A protein surface that mixes exposed aromatic rings and leucines with charged side chains asks two things of a binder. It must cover the greasy patches, and it must offer partners to the polar groups it cuts off from water. The target here, an XRE family transcriptional regulator from Mycobacteriales, posed that problem for a helical minibinder of 94 residues.

Target sequence: MPTRPSQNNPERVAQWEHWRRLVGAKIRELRIARDMTQEALALRSGVTRNVLIDVEHGRRGLLYERLFDIADALDVNVAELLP

Starting binder: HSPAVLAGLSEAARDALEAEFEALQERVQEAVFGDVSWKVIVYIFVHSPEFRRNSRRTWDRLALEKDPGRRERLLAGWAAVLRRLVPEARRALQ

A model of the two together, with the target as the first chain:
């Protein structure tokens, strides 16, 4: 299993978990506002549906450039995905 | 990843690629950003077009590279660019 940033520091672990939850929630919000299914967003962004579901629920992170792929698929500036 | 990189991959293969790349990124985050806040990393992402171009190229090349040594050099190069940008980003966020 890959090492998370600062695994032996609970506050840093919580920061990264919080960040993932905020980003995932924003992706979901914008997707729903555009009447897109998770499958449609997955196809347009190149992120698989299973990965996207986990990302939206904050259960995992993404490569940083995948956020740009998702932003392009949602037709928004990437800054709108970021807290 | 560009559509060309993903072409012909099964859904399982795409899932595996995504999981592998997230793991590689997390390893670099521990090595480079163990003492760096996520706000600094986000700032770099948003405000450095050079980093974004380099990052896209690196991950696209990694997706096609099979040699372990060349893969490590690609990842190290990505990490080195990101590491160079941290001091400027920290100053901008003060």
């Amino acid at each position: 299993m890959p090492t998370r940033p600062s695994q032996n520091n609970p506050e840093r672990v919580a920061q990264w978990e919080h960040w993932r939850r905020l980003v995932g929630a924003k992706i979901r919000e914008l997707r729903i506002a555009r009447d897109m299914t998770q499958e449609a967003l997955a196809l347009r962004s190149g992120v698989t549906r299973n990965v996207l579901i986990d990302v939206e629920h904050g259960r995992r992170g993404l490569l940083y450039e995948r956020l740009f792929d998702i932003a392009d698929a949602l037709d928004v500036n990437v800054a709108e995905l970021l807290p | 990843h560009s559509p060309a990189v993903l072409a012909g991959l099964s859904e399982a293969a795409r899932d595996a690629l995504e999981a592998e790349f997230e793991a590689l990124q997390e390893r670099v985050q521990e090595a480079v950003f163990g003492d760096v806040s996520w706000k600094v990393i986000v700032y770099i992402f948003v405000h450095s077009p050079e980093f974004r171009r380099n990052s896209r190229r690196t991950w696209d090349r990694l997706a096609l590279e099979k040699d372990p040594g060349r893969r490590e050099r690609l990842l190290a190069g990505w990490a080195a660019v990101l590491r160079r940008l941290v001091p400027e980003a920290r100053r901008a966020l003060q």

All structures and outcomes below were predicted by computer, and binding was never measured. Each trial mutated the best design so far and was compared with it, and mutations were carried forward only where stated.

## Trial 1: E30D and R56A

Together, E30D and R56A were computed to be neutral. On binder helix 1, Glu30 had rested against the target's Pro5 and Ser6, with a hydrogen bond to the Ser6 backbone. Aspartate instead formed a salt bridge with target Arg12 and a hydrogen bond with Trp16. On helix 3, alanine gave up the salt bridge from Arg56 to target Asp69. Gains and losses may have canceled, or neither may have mattered much.

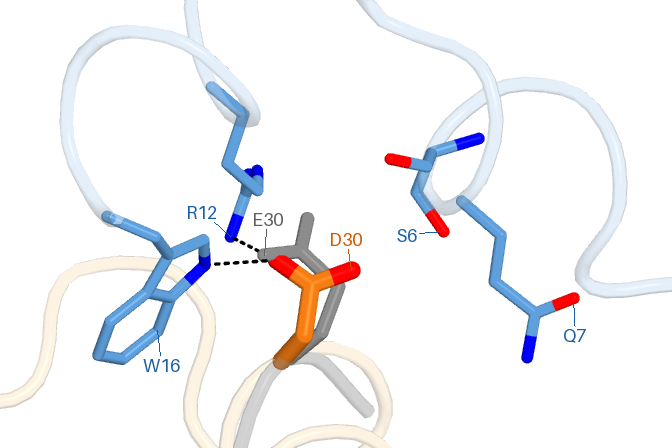
E30D, with the old binder laid onto the new pose, shows the old side chain in gray, the new one in orange and target Ser6, Gln7, Arg12 and Trp16 in blue. In every panel, a dashed line is a polar contact in that particular model; a bond that most other predictions lack is treated as absent in the text.

## Trial 2: V46M

The V46M variant was expected to bind about as well as the starting design. Valine on helix 2 had only grazed target Leu82, whereas the longer methionine lay against both Leu82 and Ala79. Extra hydrophobic contact there apparently added little.

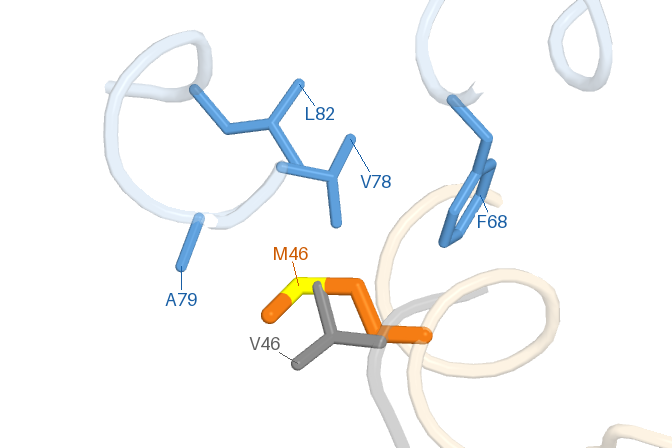
V46M is shown with target Phe68, Val78, Ala79 and Leu82.

## Trial 3: Q25I

Q25I was computed to be strongly unfavorable. Gln25, on helix 1, had nestled against target Leu63 and Tyr64 while hydrogen bonding to the backbone of Leu62 and Tyr64. The variant could not be placed reliably on the target. Isoleucine has no polar side-chain atoms, so the likely cost was leaving those backbone groups without a partner.

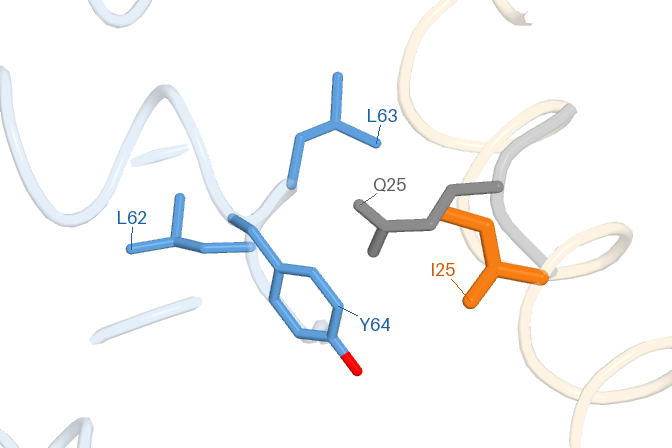
Q25I appears beside target Leu62, Leu63 and Tyr64.

## Trial 4: R27Y

R27Y left predicted binding essentially unchanged. Arg27 on helix 1 had made no consistent contact, and tyrosine only brushed the target's Thr3 and Pro5. Some contacts elsewhere disappeared, including a hydrogen bond from the binder's Gly34 backbone to target Arg12, without evident cost.

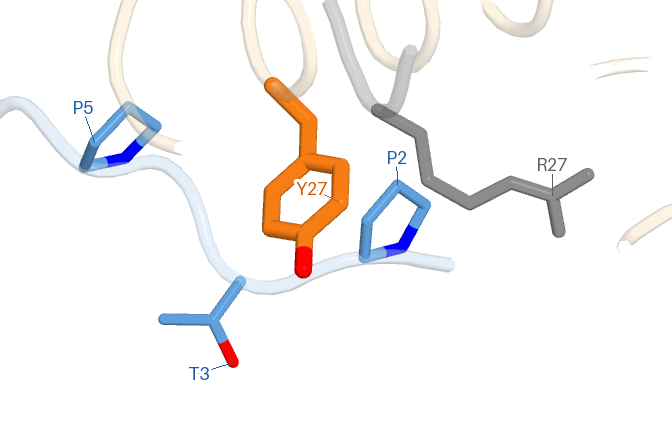
R27Y is drawn with target Pro2, Thr3 and Pro5.

## Trial 5: E30A

The computed effect of E30A was negligible. Alanine lost the glutamate's contacts with target Pro5 and Ser6, hydrogen bond included, and scarcely reached Arg12. This suggested that the binder's hold on that target loop contributed little.

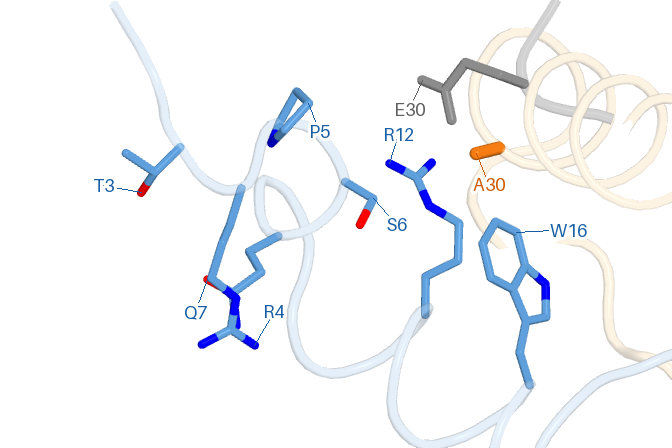
E30A is shown with target residues Thr3 through Gln7, Arg12 and Trp16.

## Trial 6: E18K

With E18K, the design was expected to be a much weaker binder. Glu18 on helix 1 had sat against target Val51 and formed a salt bridge with Arg66. The lysine variant had no trustworthy bound arrangement, plausibly because it removed the arginine's partner and brought in another positive charge.

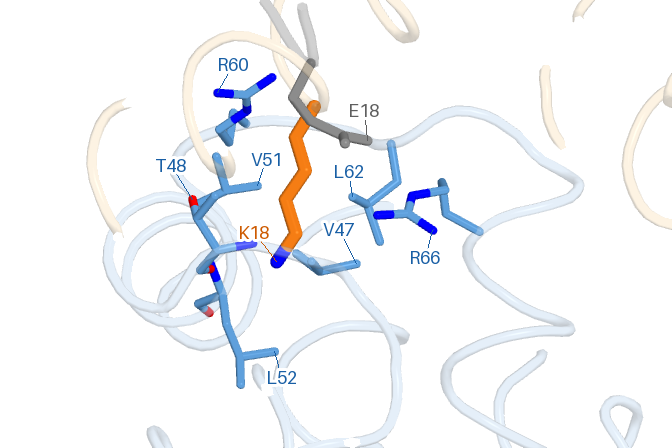
E18K, laid onto the earlier design's pose, is shown with target residues including Val51, Arg60 and Arg66.

## Trial 7: E18L

E18L was also computed to be highly unfavorable, and again the binder's placement was uncertain. Leucine could in principle cover target Val51, but it cannot pair with Arg66. Since an uncharged replacement also fared badly, losing the carboxylate seemed a better explanation than charge repulsion alone.

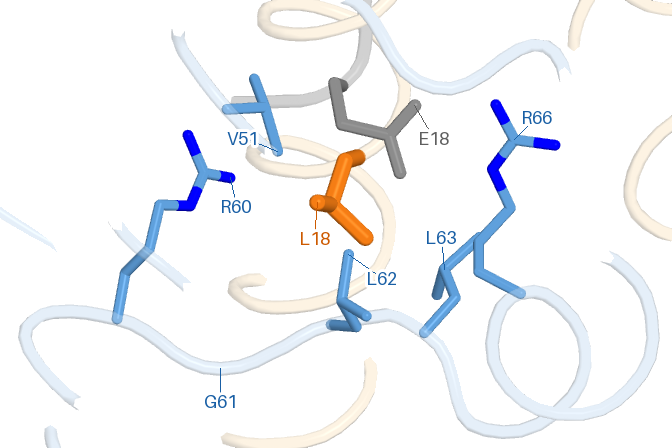
E18L, overlaid on the earlier design's pose, appears with target residues including Val51, Leu63 and Arg66.

## Trial 8: F33Y and F45R

Combining F33Y with F45R gave what was expected to be a far weaker binder, with no dependable model of the complex. Phe33 on helix 1 had lacked a steady contact, while Phe45 on helix 2 had lain against target Tyr64, Glu65 and Phe68. Putting a charge into that largely aromatic patch was the more obvious suspect, but neither mutation was tried alone.

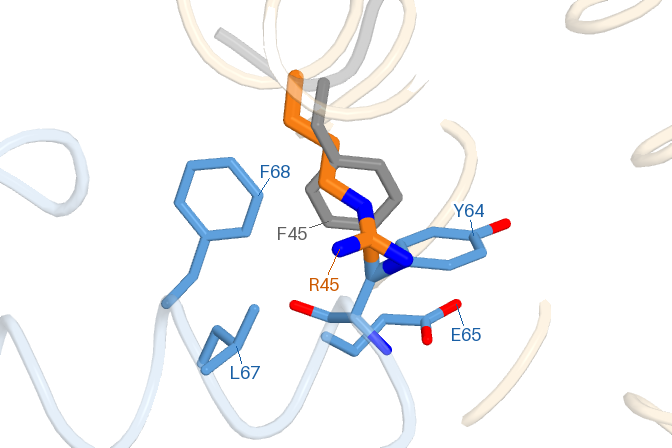
F45R is drawn with target Tyr64, Glu65, Leu67 and Phe68.

## Trial 9: H1P

H1P was computed to be strongly favorable and was carried forward. At the binder's N terminus, histidine had skimmed target Leu63 and Asp69, and proline made similarly faint contact with Leu63, Glu65 and Arg66.

Elsewhere, the binder's Glu18 gained a backbone hydrogen bond to target Arg60. Target Glu65 gained a salt bridge with binder Arg56 but lost hydrogen bonds from Ser55 and Trp59. Proline restricts the backbone and may have changed how the terminus settled, though these exchanges did not clearly explain so large a gain.

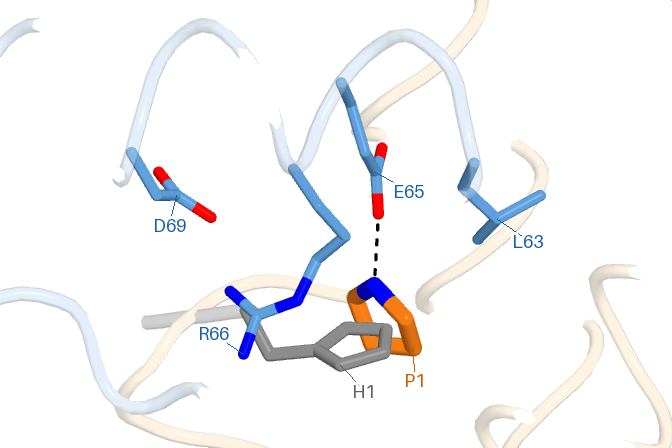
H1P is shown with target Leu63, Glu65, Arg66 and Asp69.

## Trial 10: F21M and W38F

The variant with F21M and W38F was expected to be a stronger binder, and it became the best design so far. Met21 on helix 1 kept the contact that phenylalanine had made with target Leu63. On helix 2, Trp38 had leaned on target Trp19 and Pro83, whereas Phe38 fitted against Arg12, Gln15, Trp16 and Trp19.

The backbones of binder Phe33 and Val36 also gained hydrogen bonds to target Arg12. The smaller ring may have let this region sit closer to the target helix, but the credit belonged to the pair of mutations.

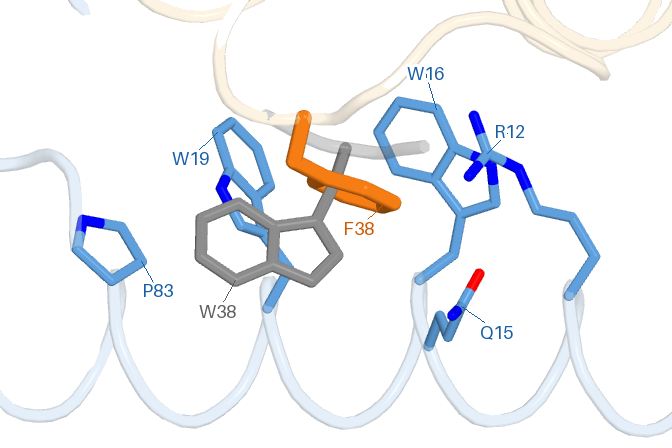
W38F appears with target Arg12, Gln15, Trp16, Trp19 and Pro83.

## Trial 11: F51E

F51E was computed to be very unfavorable. Phe51 on helix 3 had packed against target Tyr64 and Phe68, and glutamate found no lasting contact. The backbone hydrogen bonds from binder Phe33 and Val36 to target Arg12 vanished too. A carboxylate prefers water to the face of an aromatic ring, so the mutation probably disrupted a hydrophobic cluster spanning the interface.

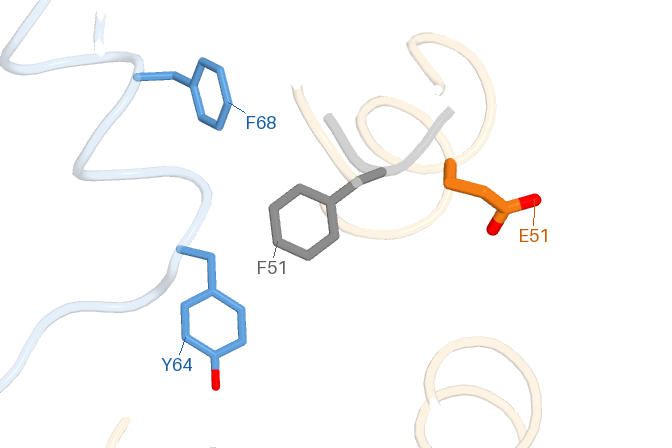
F51E is shown beside target Tyr64 and Phe68.

## Trial 12: E30M

Predicted binding stayed about the same with E30M. In the best design so far, Glu30 lay against target Ser6 and Gln7, while methionine made only glancing contact with those residues, Val13 and Trp16. As with alanine, the charge seemed dispensable.

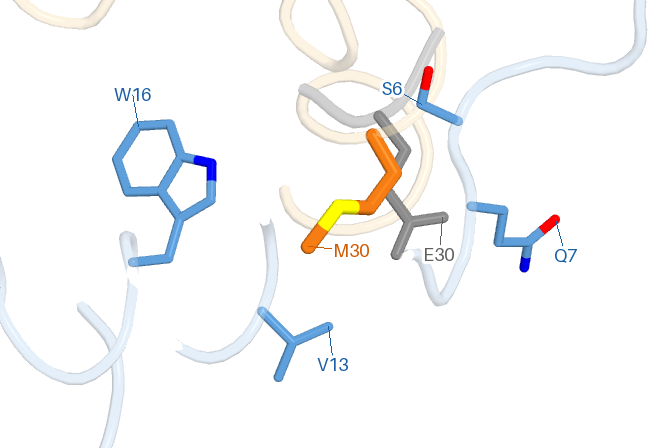
E30M is drawn with target Ser6, Gln7, Val13 and Trp16.

## Trial 13: E18V and F38Q

A much weaker binder was expected from E18V together with F38Q, and no reliable docking emerged. Valine could not reproduce the salt bridge from Glu18 to target Arg66, and glutamine removed the ring that had rested on target Trp16 and Trp19. Earlier results at position 18 suggested that E18V might suffice for the drop, leaving the cost of F38Q unknown.

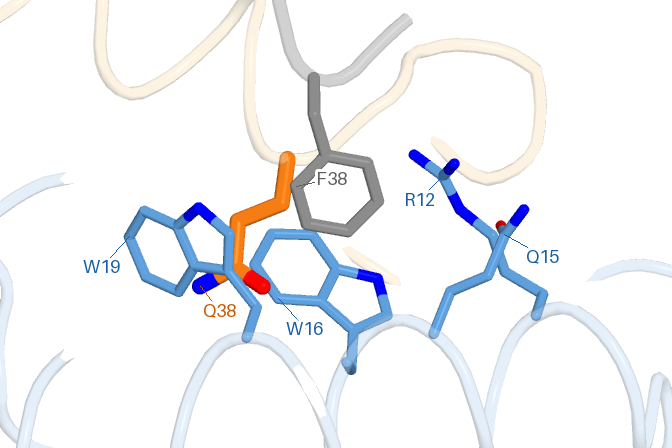
F38Q, laid onto the earlier design's pose, is shown with target Arg12, Gln15, Trp16 and Trp19.

## Trial 14: E18D and R52Y

The pairing of E18D and R52Y was computed to be strongly unfavorable. Asp18 kept the salt bridge to target Arg66 but lost the packing against Val51 and Arg66. On helix 3, Tyr52 touched target Glu65 and retained the arginine's contact with Phe68, but not its salt bridge to Asp72. The binder also shifted on the target. Glutamate's extra methylene may matter alongside its charge, although the change at position 52 could equally have been responsible.

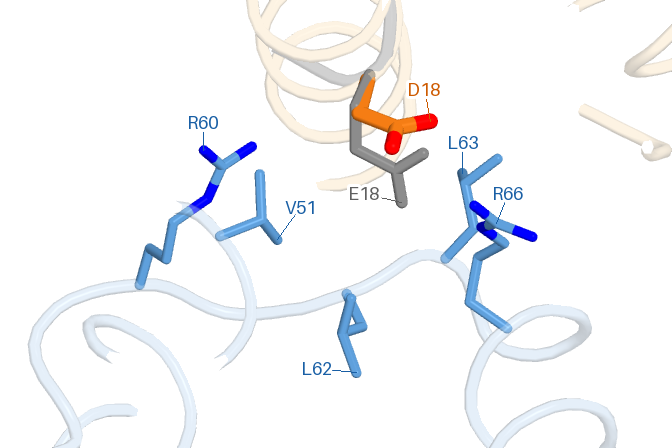
E18D appears with target Val51, Arg60, Leu62, Leu63 and Arg66.

## Trial 15: S55T

S55T was expected to make a much stronger binder, and it was kept. Serine on helix 3 had lightly touched target Tyr64 and Glu65, and threonine merely grazed Glu65, so local contacts did not explain the gain.

On helix 1, Arg14 gained a hydrogen bond to the backbone of target Gly46. Binder Glu18 and Glu22 settled against target Leu63, while Glu22 let go of target Gly61. The added methyl group may have acted indirectly, by adjusting how the helices sat.

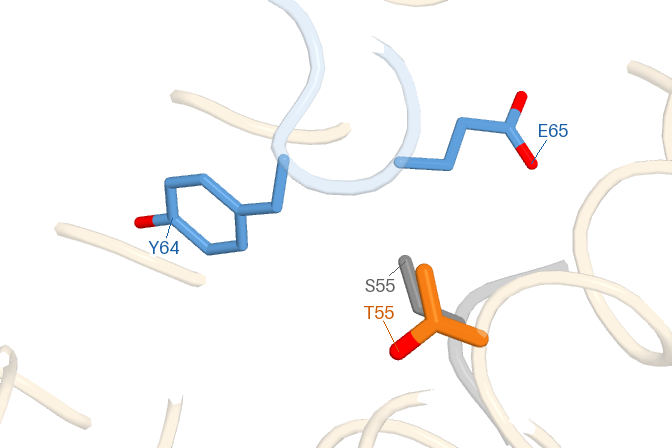
S55T is shown beside target Tyr64 and Glu65.

## Trial 16: E30H

E30H was computed to be neither favorable nor unfavorable. Both glutamate and histidine only just reached target Ser6, in keeping with a tolerant position at the rim of the interface. A new contact between binder Phe33 and target Trp16 brought no evident benefit.

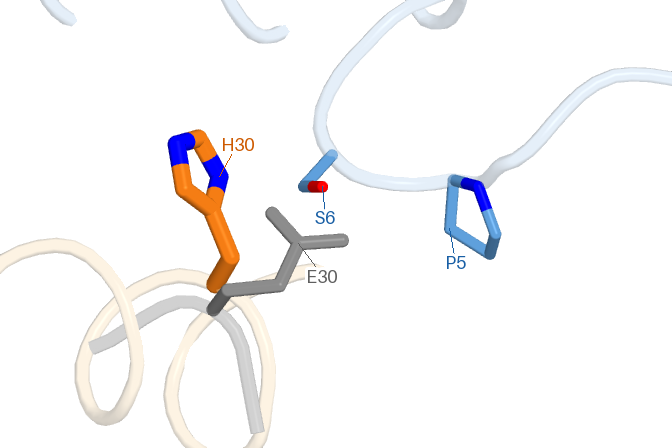
E30H is drawn with target Pro5 and Ser6.

## Trial 17: A16E

A16E made no appreciable difference to expected binding. Neither residue at this helix 1 position made steady contact with the target, so the new charge was probably accommodated by water.

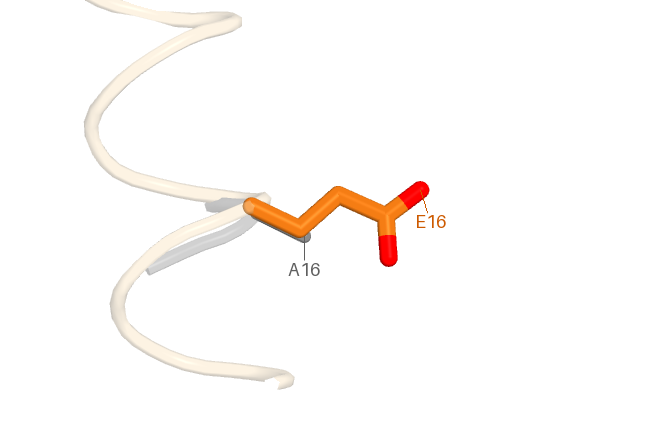
A16E is shown with no target residue close enough to be drawn.

## Trial 18: Q29N

Q29N was computed to be highly unfavorable. Gln29 on helix 1 had both pressed against target Trp16 and hydrogen bonded to Tyr64. Asparagine, one methylene shorter, kept the hydrogen bond but lost the tryptophan contact. The polar interaction alone was apparently not enough.

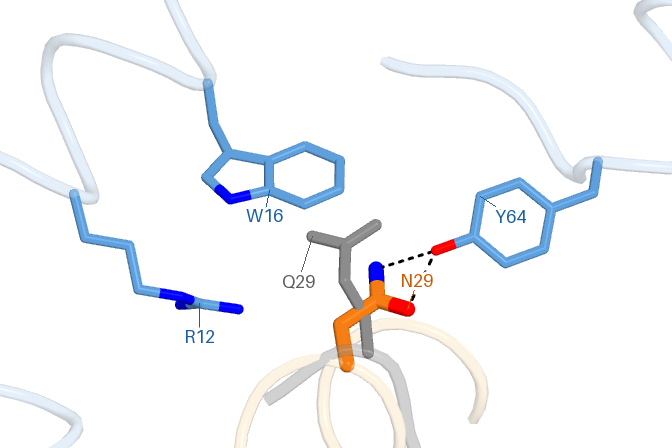
Q29N appears with target Arg12, Trp16 and Tyr64.

## Trial 19: Q29I

The Q29I variant was expected to be a far weaker binder. Isoleucine packed against target Trp16 and Tyr64 but could not make the hydrogen bond, and binder Glu18 and Glu22 lost contact with target Leu63. Taken with the asparagine result, this suggested that position 29 needed both reach and a polar tip, which glutamine supplied together.

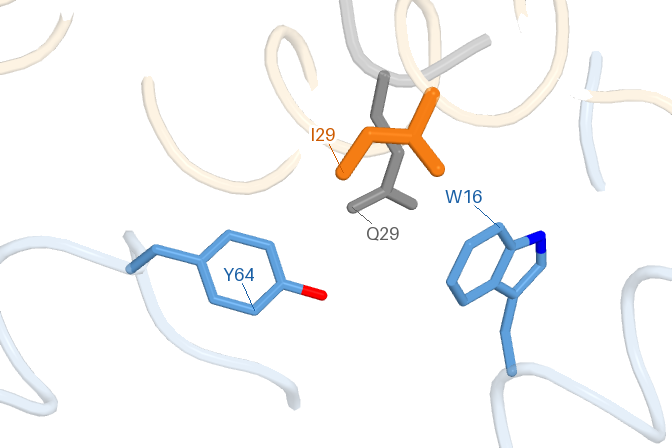
Q29I is shown with target Trp16 and Tyr64.

## What the predictions favored

The best design overall came from trial 15 and carried H1P, F21M, W38F and S55T. It was expected to be a much stronger binder than the starting design.

Final binder: PSPAVLAGLSEAARDALEAEMEALQERVQEAVFGDVSFKVIVYIFVHSPEFRRNTRRTWDRLALEKDPGRRERLLAGWAAVLRRLVPEARRALQ

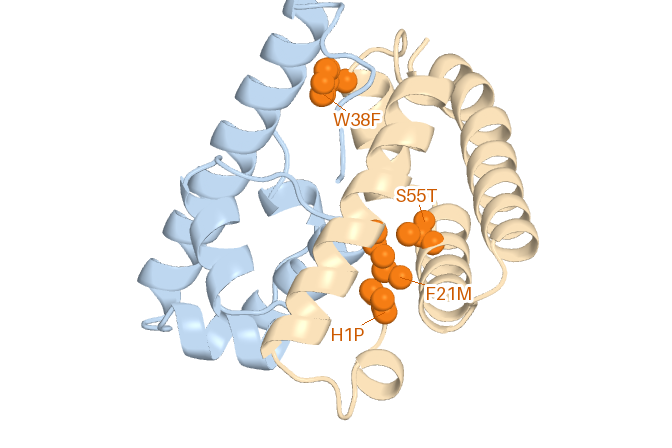
The whole final complex shows the target in pale blue and the binder in pale orange, with side chains that differ from the start as orange spheres.

Along binder helix 1, the predictions favored polar side chains that packed as well as paired. Glu18 met target Val51 and Arg66, Gln25 bonded to the target backbone around Leu63, and Gln29 spanned target Trp16 and Tyr64. Hydrophobic replacements at all three were computed to be very costly, as were reversing the charge at 18 and shortening the side chain at 29.

Against the target's aromatic surface, the favored design used rings: Phe38 against target Trp16 and Trp19, and Phe45 and Phe51 around target Tyr64. Charge in this cluster looked best avoided, with direct evidence at position 51 and only a paired mutation at 45. Nearby, binder Arg52 and Arg56 met target Asp72, Glu65 and Asp69, though neither arginine was shown to be essential.

Position 30 tolerated varied chemistry, and the substitutions tried at 16, 27 and 46 changed little. The predictions also favored Met21 alongside Phe38, and proline at 1 and threonine at 55 despite their slight contact with the target. Above all, they favored keeping the glutamate and both glutamines of helix 1 intact beside an uncharged aromatic cluster.